# A nanobody against a recombinase catalytic domain

A surface that mixes oily side chains with charged and polar groups poses a chemical problem. A binder gains by shielding the oily parts from water, but each polar group it buries loses its water and needs a new partner. The site considered here is such a surface, formed by helices, a strand and loops of a bacterial protein containing a resolvase/invertase-type recombinase catalytic domain.

Target sequence: MKGQNIGYIRVSTVEQKPDRQLDGISLDKVFIDKVSGKDTNRPELSSMMQFVREGDTIFVHSLDRLARNLDDLRQIVQKLTSQKIRIQFVKES

Starting nanobody: QVQLVETGGGLVQPGGSLRLSCTASGFIYRNEIMTWYRQAPGKQRELVAVIVLNDGSTNYTDSVRGRFTISRDNTKNMVYLQMNSLKPEDTAVYYCNVLTGNSWGQGTQVTVSS

Here is the predicted structure of the unmutated complex.
Amino acid sequence: MKGQNIGYIRVSTVEQKPDRQLDGISLDKVFIDKVSGKDTNRPELSSMMQFVREGDTIFVHSLDRLARNLDDLRQIVQKLTSQKIRIQFVKES
Amino acid sequence: QVQLVETGGGLVQPGGSLRLSCTASGFIYRNEIMTWYRQAPGKQRELVAVIVLNDGSTNYTDSVRGRFTISRDNTKNMVYLQMNSLKPEDTAVYYCNVLTGNSWGQGTQVTVSS
Repeated sequence: MKGQNIGYIRVSTVEQKPDRQLDGISLDKVFIDKVSGKDTNRPELSSMMQFVREGDTIFVHSLDRLARNLDDLRQIVQKLTSQKIRIQFVKES
Repeated sequence: QVQLVETGGGLVQPGGSLRLSCTASGFIYRNEIMTWYRQAPGKQRELVAVIVLNDGSTNYTDSVRGRFTISRDNTKNMVYLQMNSLKPEDTAVYYCNVLTGNSWGQGTQVTVSS
């Protein structure tokens, strides 16, 4: 079976339109984390990491929506790469 | 599969500069993230810098922030790492890759010593 297109969205509770981050992309499933203030908890990222399988592609708007810093990004990428999962950033130029 | 070749390494004194180049052959998606990793002897390979090809957004590991600059030239399929204020702890073999790549080239050796 062809891999699924998975969306990951992270927004603050004050953002008005979180779904606009991945507009125009045909996604099979979307995981959305809503964070407030200093709360860095990301339960939907964790659920997504358990959901994805080899051949899936994760779409995320930008670096700062996926990872808090480069070390965090490295840990996420190393885990996904070991599972042969692609990550695509869709921020327009 | 994309093939990546690293060049520009060498021996420099502390405080010196080097510019590494990464030449890509094969297909790279326009929105791909290119990376530089480094590996010192006996240590695990570590991610140093990233750049999103389509918009030029970058990020760095803390130990190189402010000293290293990743950049790209999409017309030449080139990615660069400008390394300034080099320190002995920057001594390593440097590798470029796509963000999700699991195949590695030979890398380019950077040695910083007096």

All structures and outcomes here are computed predictions, with nothing measured in the laboratory. Residues are numbered sequentially along each chain, without an antibody numbering scheme.

In the starting model, the binder's Ile33 in CDR1 lies against the target's Phe89. The binder's framework Leu47 meets Leu70, its CDR2 residues Val50 and Val52 cover Leu70, Leu73 and Leu63, and its CDR3 residue Leu99 rests on Val77. Every swap is made in the binder, and each variant is compared with the parent, the best design up to that point.

## The three CDR loops

The first variant changes asparagine 31 to leucine and asparagine 54 to leucine, and is predicted to weaken binding. In the parent, Asn31 in CDR1 grazes the target's Gln88, while Asn54 in CDR2 grazes its Lys91 and Ser93. The variant has no dependable docked structure. Leucine cannot hydrogen-bond to these polar neighbours through its side chain, which may matter, but the pair does not reveal which swap is responsible.

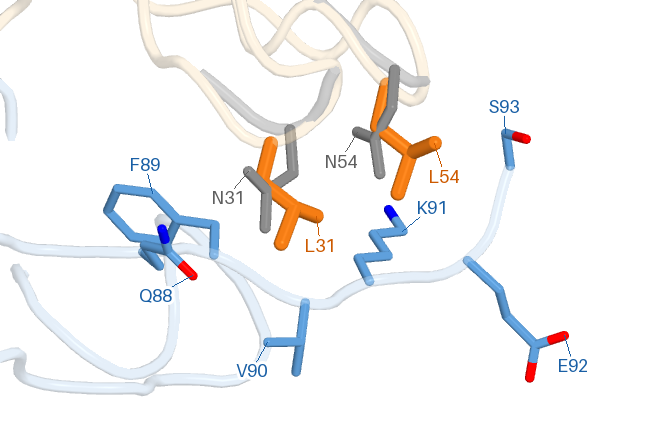
Leucines 31 and 54 overlaid on the parent's pose near target Gln88, Lys91 and Ser93, with old side chains gray, new ones orange and target residues blue. Dashes in these pictures mark polar contacts in a single prediction; some don't hold up in repeat predictions, and the text doesn't count them.

Changing leucine 99 to tryptophan is predicted to weaken binding. Leu99 sits against Val77 on a target helix, and with tryptophan the binder's placement becomes uncertain. The broad, rigid indole may not fit where a leucine does.

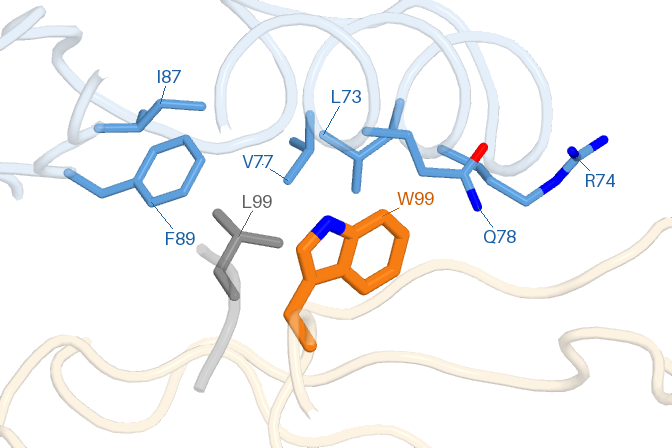
Leucine 99 to tryptophan, with target Leu73, Arg74, Val77 and Phe89.

With leucine 99 to alanine, predicted binding also weakens, and no reliable pose emerges. A lone methyl group probably leaves Val77 poorly covered. Together, these variants suggest that the position needs a side chain of intermediate size.

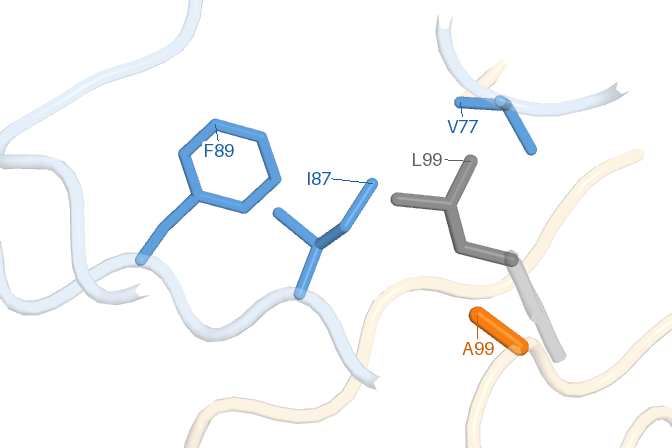
Leucine 99 to alanine, overlaid on the parent's pose near target Val77, Ile87 and Phe89.

The swap of serine 57 to tryptophan is predicted to weaken binding. This CDR2 serine only brushes the target's Lys91, and the variant cannot be placed with confidence. A light contact need not mean that there is room for a large ring.

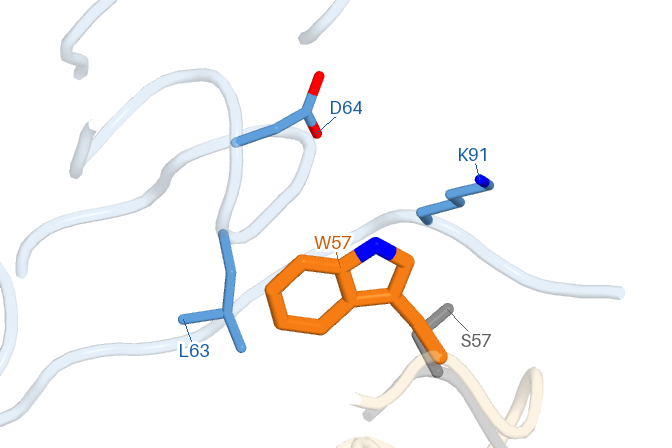
Serine 57 to tryptophan, with target Leu63, Asp64 and Lys91.

Combining valine 52 to tyrosine with threonine 100 to valine gives weaker predicted binding. Val52 had rested on the target's Leu63, and Thr100 in CDR3 had skimmed its Thr81. The new pose is uncertain. Crowding by the tyrosine is plausible, though the loss of the threonine hydroxyl cannot be excluded.

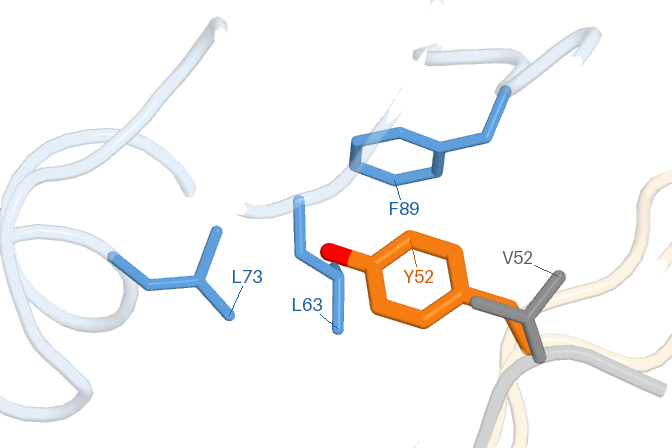
Valine 52 to tyrosine, overlaid on the parent's pose near target Leu63, Leu73 and Phe89.

Changing glycine 101 to histidine leaves predicted binding about the same, so the parent stays. Gly101 in CDR3 has no consistent contact with the target, which may explain the indifference. The variant's pose is unreliable, however, so this is weak evidence of tolerance.

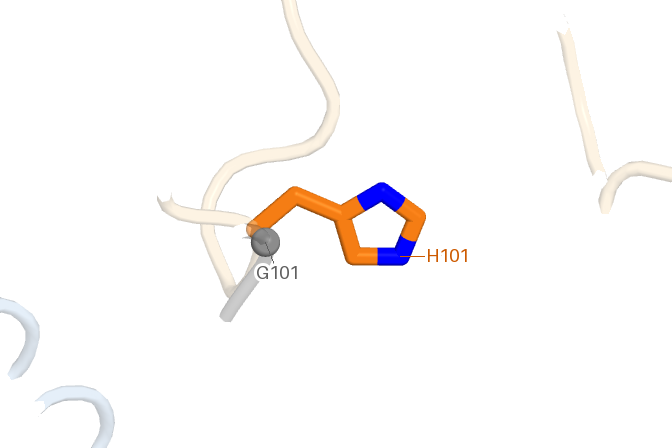
Glycine 101 to histidine, with no target residue near enough to draw.

Asparagine 54 to tyrosine is predicted to weaken binding. The light contacts with the target's Lys91 and Ser93 give way to an unsettled pose. Both replacements tried here so far are more hydrophobic than asparagine, and may be poor company for this polar loop.

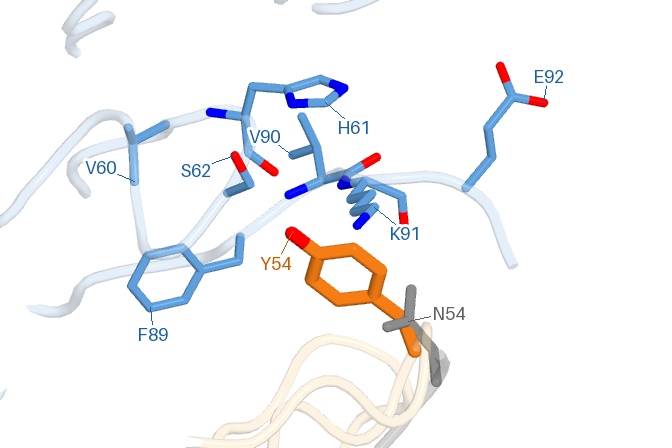
Asparagine 54 to tyrosine, overlaid on the parent's pose near target Ser62, Phe89, Lys91 and Glu92.

Predicted binding weakens when the swap is leucine 99 to arginine. No trustworthy pose shows what becomes of the contact with the target's Val77. Arginine brings length and charge to a hydrophobic spot, and the nearby Arg74 of the target could repel it.

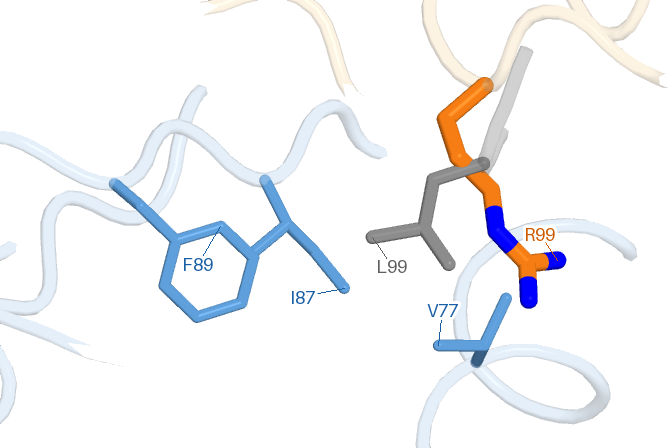
Leucine 99 to arginine, overlaid on the parent's pose near target Val77, Ile87 and Phe89.

## The strand and loop around Phe89

On its own, asparagine 31 to leucine makes little difference to predicted binding and is not kept. The leucine brushes the target's Gln88, as the asparagine did, and also Ile87, so it remains peripheral. This helps interpret the first variant: the loss there probably came from leucine 54, alone or in combination.

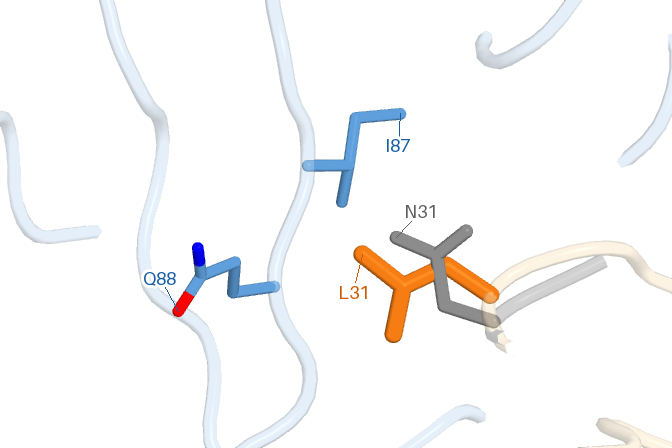
Asparagine 31 to leucine beside target Ile87 and Gln88, with the parent overlaid on the new pose.

Aspartate 55 to asparagine is predicted to strengthen binding, and this variant becomes the parent. Asp55 in CDR2 had only skimmed the target's Lys91, Glu92 and Ser93. The binder now shifts its pose, and Asn55 hydrogen-bonds to the backbone of Phe89 and Lys91, while its own backbone bonds to Ser93.

The two side chains are nearly the same shape, but an amide can donate hydrogen bonds as well as accept them, whereas a carboxylate only accepts. That probably suits an exposed stretch of target backbone. Removing a negative charge near Glu92 may help too.

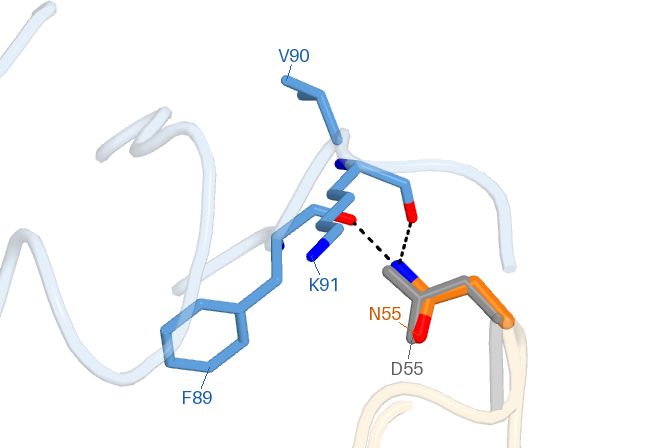
Aspartate 55 to asparagine beside target Phe89, Val90 and Lys91, with the previous parent overlaid on the new pose.

On this parent, serine 57 to phenylalanine is predicted to weaken binding sharply. In the shifted pose, Ser57 lies lightly against the target's Leu63, Lys91 and Ser93. With phenylalanine, no convincing arrangement is found. As with tryptophan, the ring may be too bulky, despite the hydrophobic Leu63 nearby.

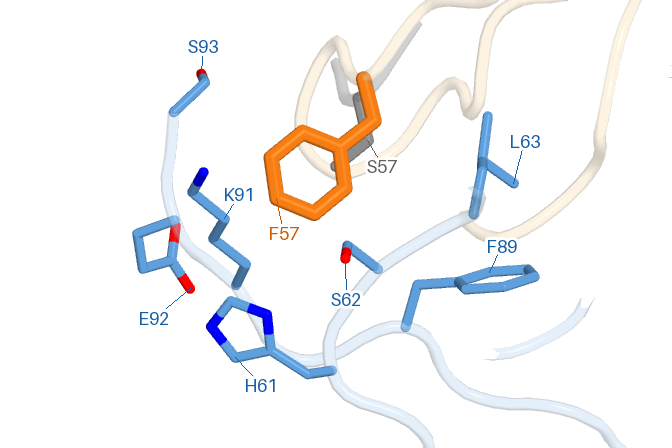
Serine 57 to phenylalanine, with target Ser62, Leu63, Lys91 and Ser93.

Pairing asparagine 31 to isoleucine with serine 57 to tyrosine greatly weakens predicted binding. The parent's Asn31 just reaches the target's Arg86 and Ile87, and its Ser57 just reaches Leu63, Lys91 and Ser93; the variant's contacts are uncertain. Tyrosine is the likelier cause, given the other aromatics at 57, but the swaps are not separated here.

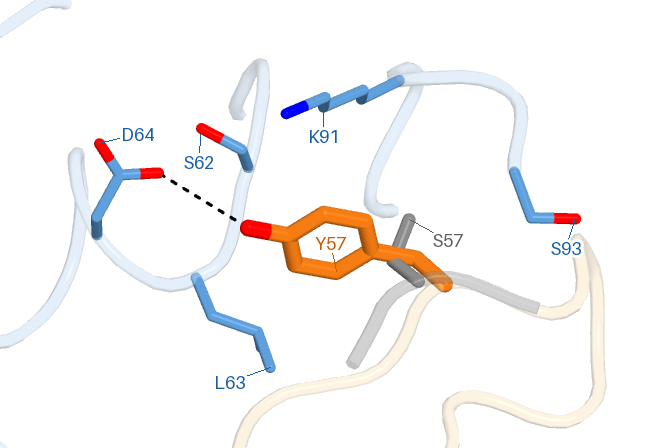
Serine 57 to tyrosine, with target Ser62, Leu63, Lys91 and Ser93.

## The hydrophobic patch and its rim

Leucine 99 to isoleucine has essentially no effect on predicted binding, and leucine is retained. Leu99 now lies against the target's Leu73, Arg74 and Val77. Isoleucine keeps Leu73 and Arg74 but loses Val77. Its matching size and aliphatic character seem to be enough, despite the different branching.

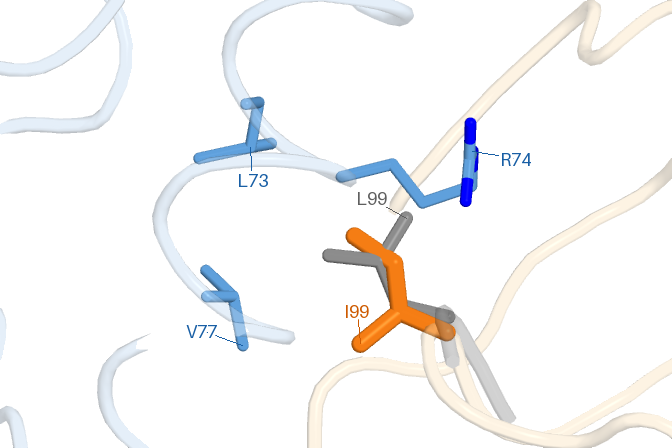
Leucine 99 to isoleucine, with target Leu73, Arg74 and Val77.

Together, isoleucine 33 to leucine and asparagine 54 to glutamate are predicted to strengthen binding, and both pass into the new parent. Leu33 rests on the target's Phe89, as Ile33 did. Asn54 had no lasting contact in the shifted pose, and Glu54 lightly touches the target's Gln88. Leucine may fit the ring better, or glutamate may supply useful polar reach. These small contact changes do not explain the gain, and neither swap can take sole credit.

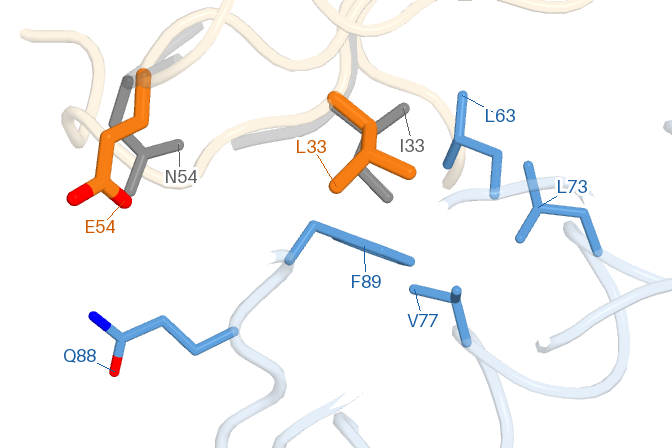
Isoleucine 33 to leucine and asparagine 54 to glutamate, with target Leu73, Gln88 and Phe89.

A large drop in predicted binding follows valine 50 to tyrosine. Val50 sits against the target's Leu73, within the hydrophobic patch, and the variant has no secure pose. A tyrosine ring probably holds apart surfaces that the compact valine lets meet.

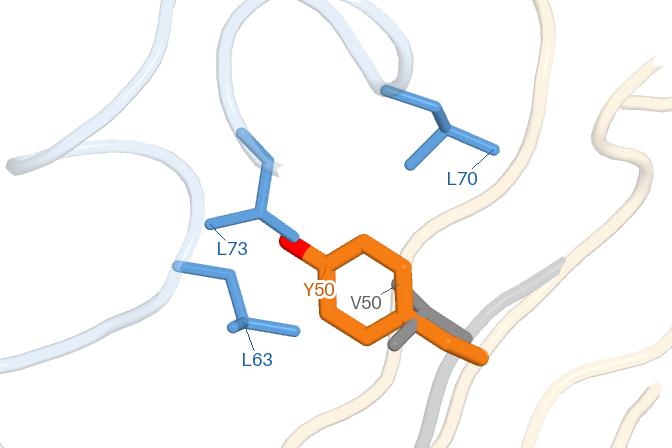
Valine 50 to tyrosine, overlaid on the parent's pose near target Leu63, Leu70 and Leu73.

Serine 57 to aspartate is predicted to strengthen binding greatly, making this variant the parent. Serine had only grazed the target's Leu63 and Lys91. Aspartate sits against both, hydrogen-bonds to the backbone of Leu63 and forms a salt bridge with Lys91. The binder's Asn59 loses its contact with Leu63, apparently an affordable cost.

A short carboxylate seems able to pair with both a backbone NH and the lysine's positive charge, which none of the aromatics could do. Notice that removing an aspartate at 55 and adding one at 57 both improve the prediction. The value of a charge depends on its immediate partners.

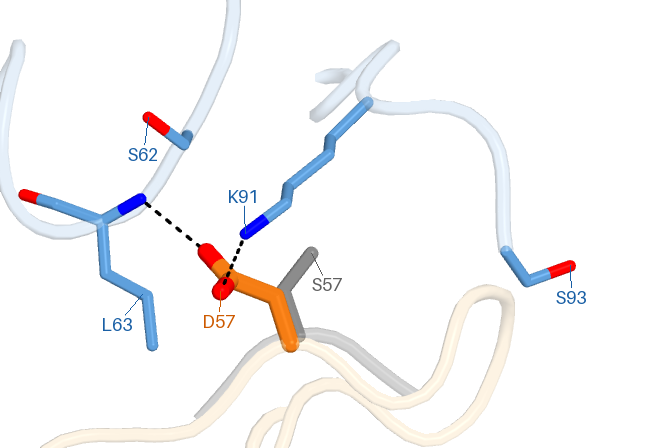
Serine 57 to aspartate, with target Ser62, Leu63, Lys91 and Ser93.

The variant with leucine 33 to glycine and aspartate 57 to isoleucine is predicted to bind far more weakly. Its pose is unreliable. Glycine removes the side chain that covered the target's Leu73 and Phe89, while isoleucine can make neither the salt bridge to Lys91 nor the side-chain hydrogen bond to Leu63. Either loss could be serious, and their shares are unknown.

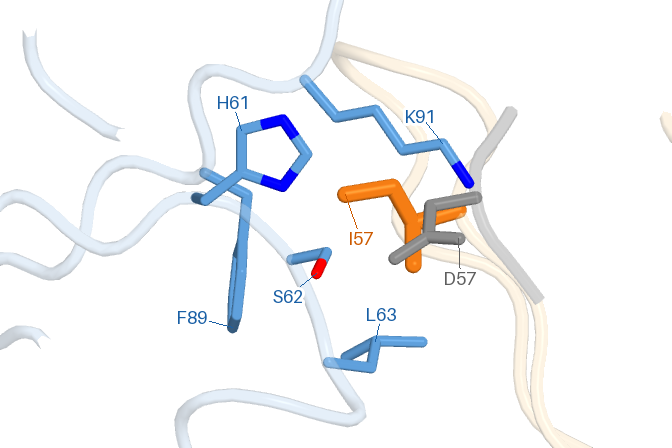
Aspartate 57 to isoleucine, overlaid on the parent's pose near target Ser62, Leu63 and Lys91.

Tried again on the current parent, leucine 99 to isoleucine leaves predicted binding roughly unchanged and is not adopted. Once more it keeps the target's Leu73 and Arg74 while giving up Val77. The tolerance therefore holds in both backgrounds.

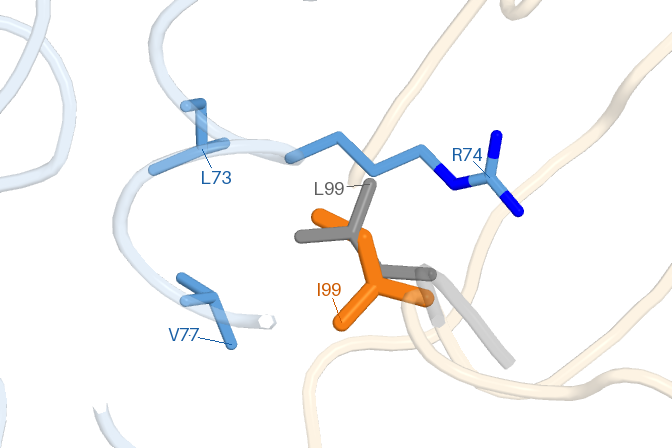
Leucine 99 to isoleucine in the current parent, with target Leu73, Arg74 and Val77.

Leucine 99 to tyrosine is predicted to weaken binding severely. Tyrosine keeps the contacts with the target's Leu73, Arg74 and Val77, and even adds a hydrogen bond to the backbone of Arg74. The neighbouring Thr100 of the binder, however, loses its contact with Val77. The ring may disturb how CDR3 sits on the helix, although the contacts alone do not account for so large a loss. An added hydrogen bond is no guarantee of a better design.

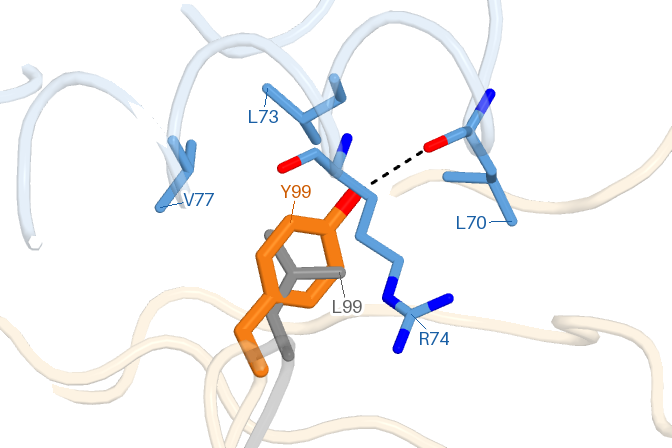
Leucine 99 to tyrosine, with target Leu70, Leu73, Arg74 and Val77.

## The whole interface

The best design overall carries isoleucine 33 to leucine, asparagine 54 to glutamate, aspartate 55 to asparagine and serine 57 to aspartate. It is predicted to bind far more strongly than the starting nanobody, and its interface is modelled with confidence.

Final nanobody: QVQLVETGGGLVQPGGSLRLSCTASGFIYRNELMTWYRQAPGKQRELVAVIVLENGDTNYTDSVRGRFTISRDNTKNMVYLQMNSLKPEDTAVYYCNVLTGNSWGQGTQVTVSS

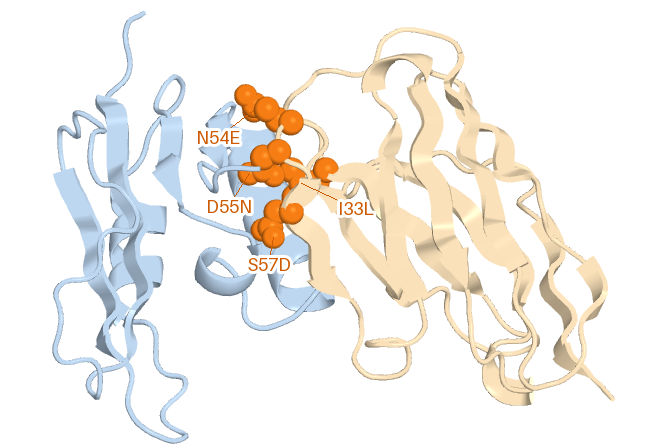
The final complex, with the target pale blue, the binder pale orange and the side chains that differ from the start as orange spheres.

The predictions favor modest aliphatic side chains over the target's hydrophobic patch. The binder's Leu33 covers Leu73 and Phe89, its Val50 covers Leu70 and Leu73, and its Val52 covers Leu63 and Phe89. Along the helix, position 99 does best with leucine or isoleucine against Leu73 and Arg74. The binder's Leu47 and Asn59 also meet Leu70, and its Thr100 meets Val77 and Gln78, though none of these three is varied alone.

At the rim, the predictions favor closely matched polar groups in CDR2: an amide at 55 for the target backbone at Phe89 and Lys91, and a short acid at 57 for Lys91 and the backbone of Leu63. The binder's Glu54 hydrogen-bonds to Gln88 in the final model, but its benefit is never separated from that of Leu33.

The choices to avoid, by these predictions, are aromatic rings at 50, 54, 57 and 99, probably leucine at 54 and tyrosine at 52, and alanine or arginine at 99. This target appears to reward a close aliphatic fit at the centre and well-paired polar groups at the edge.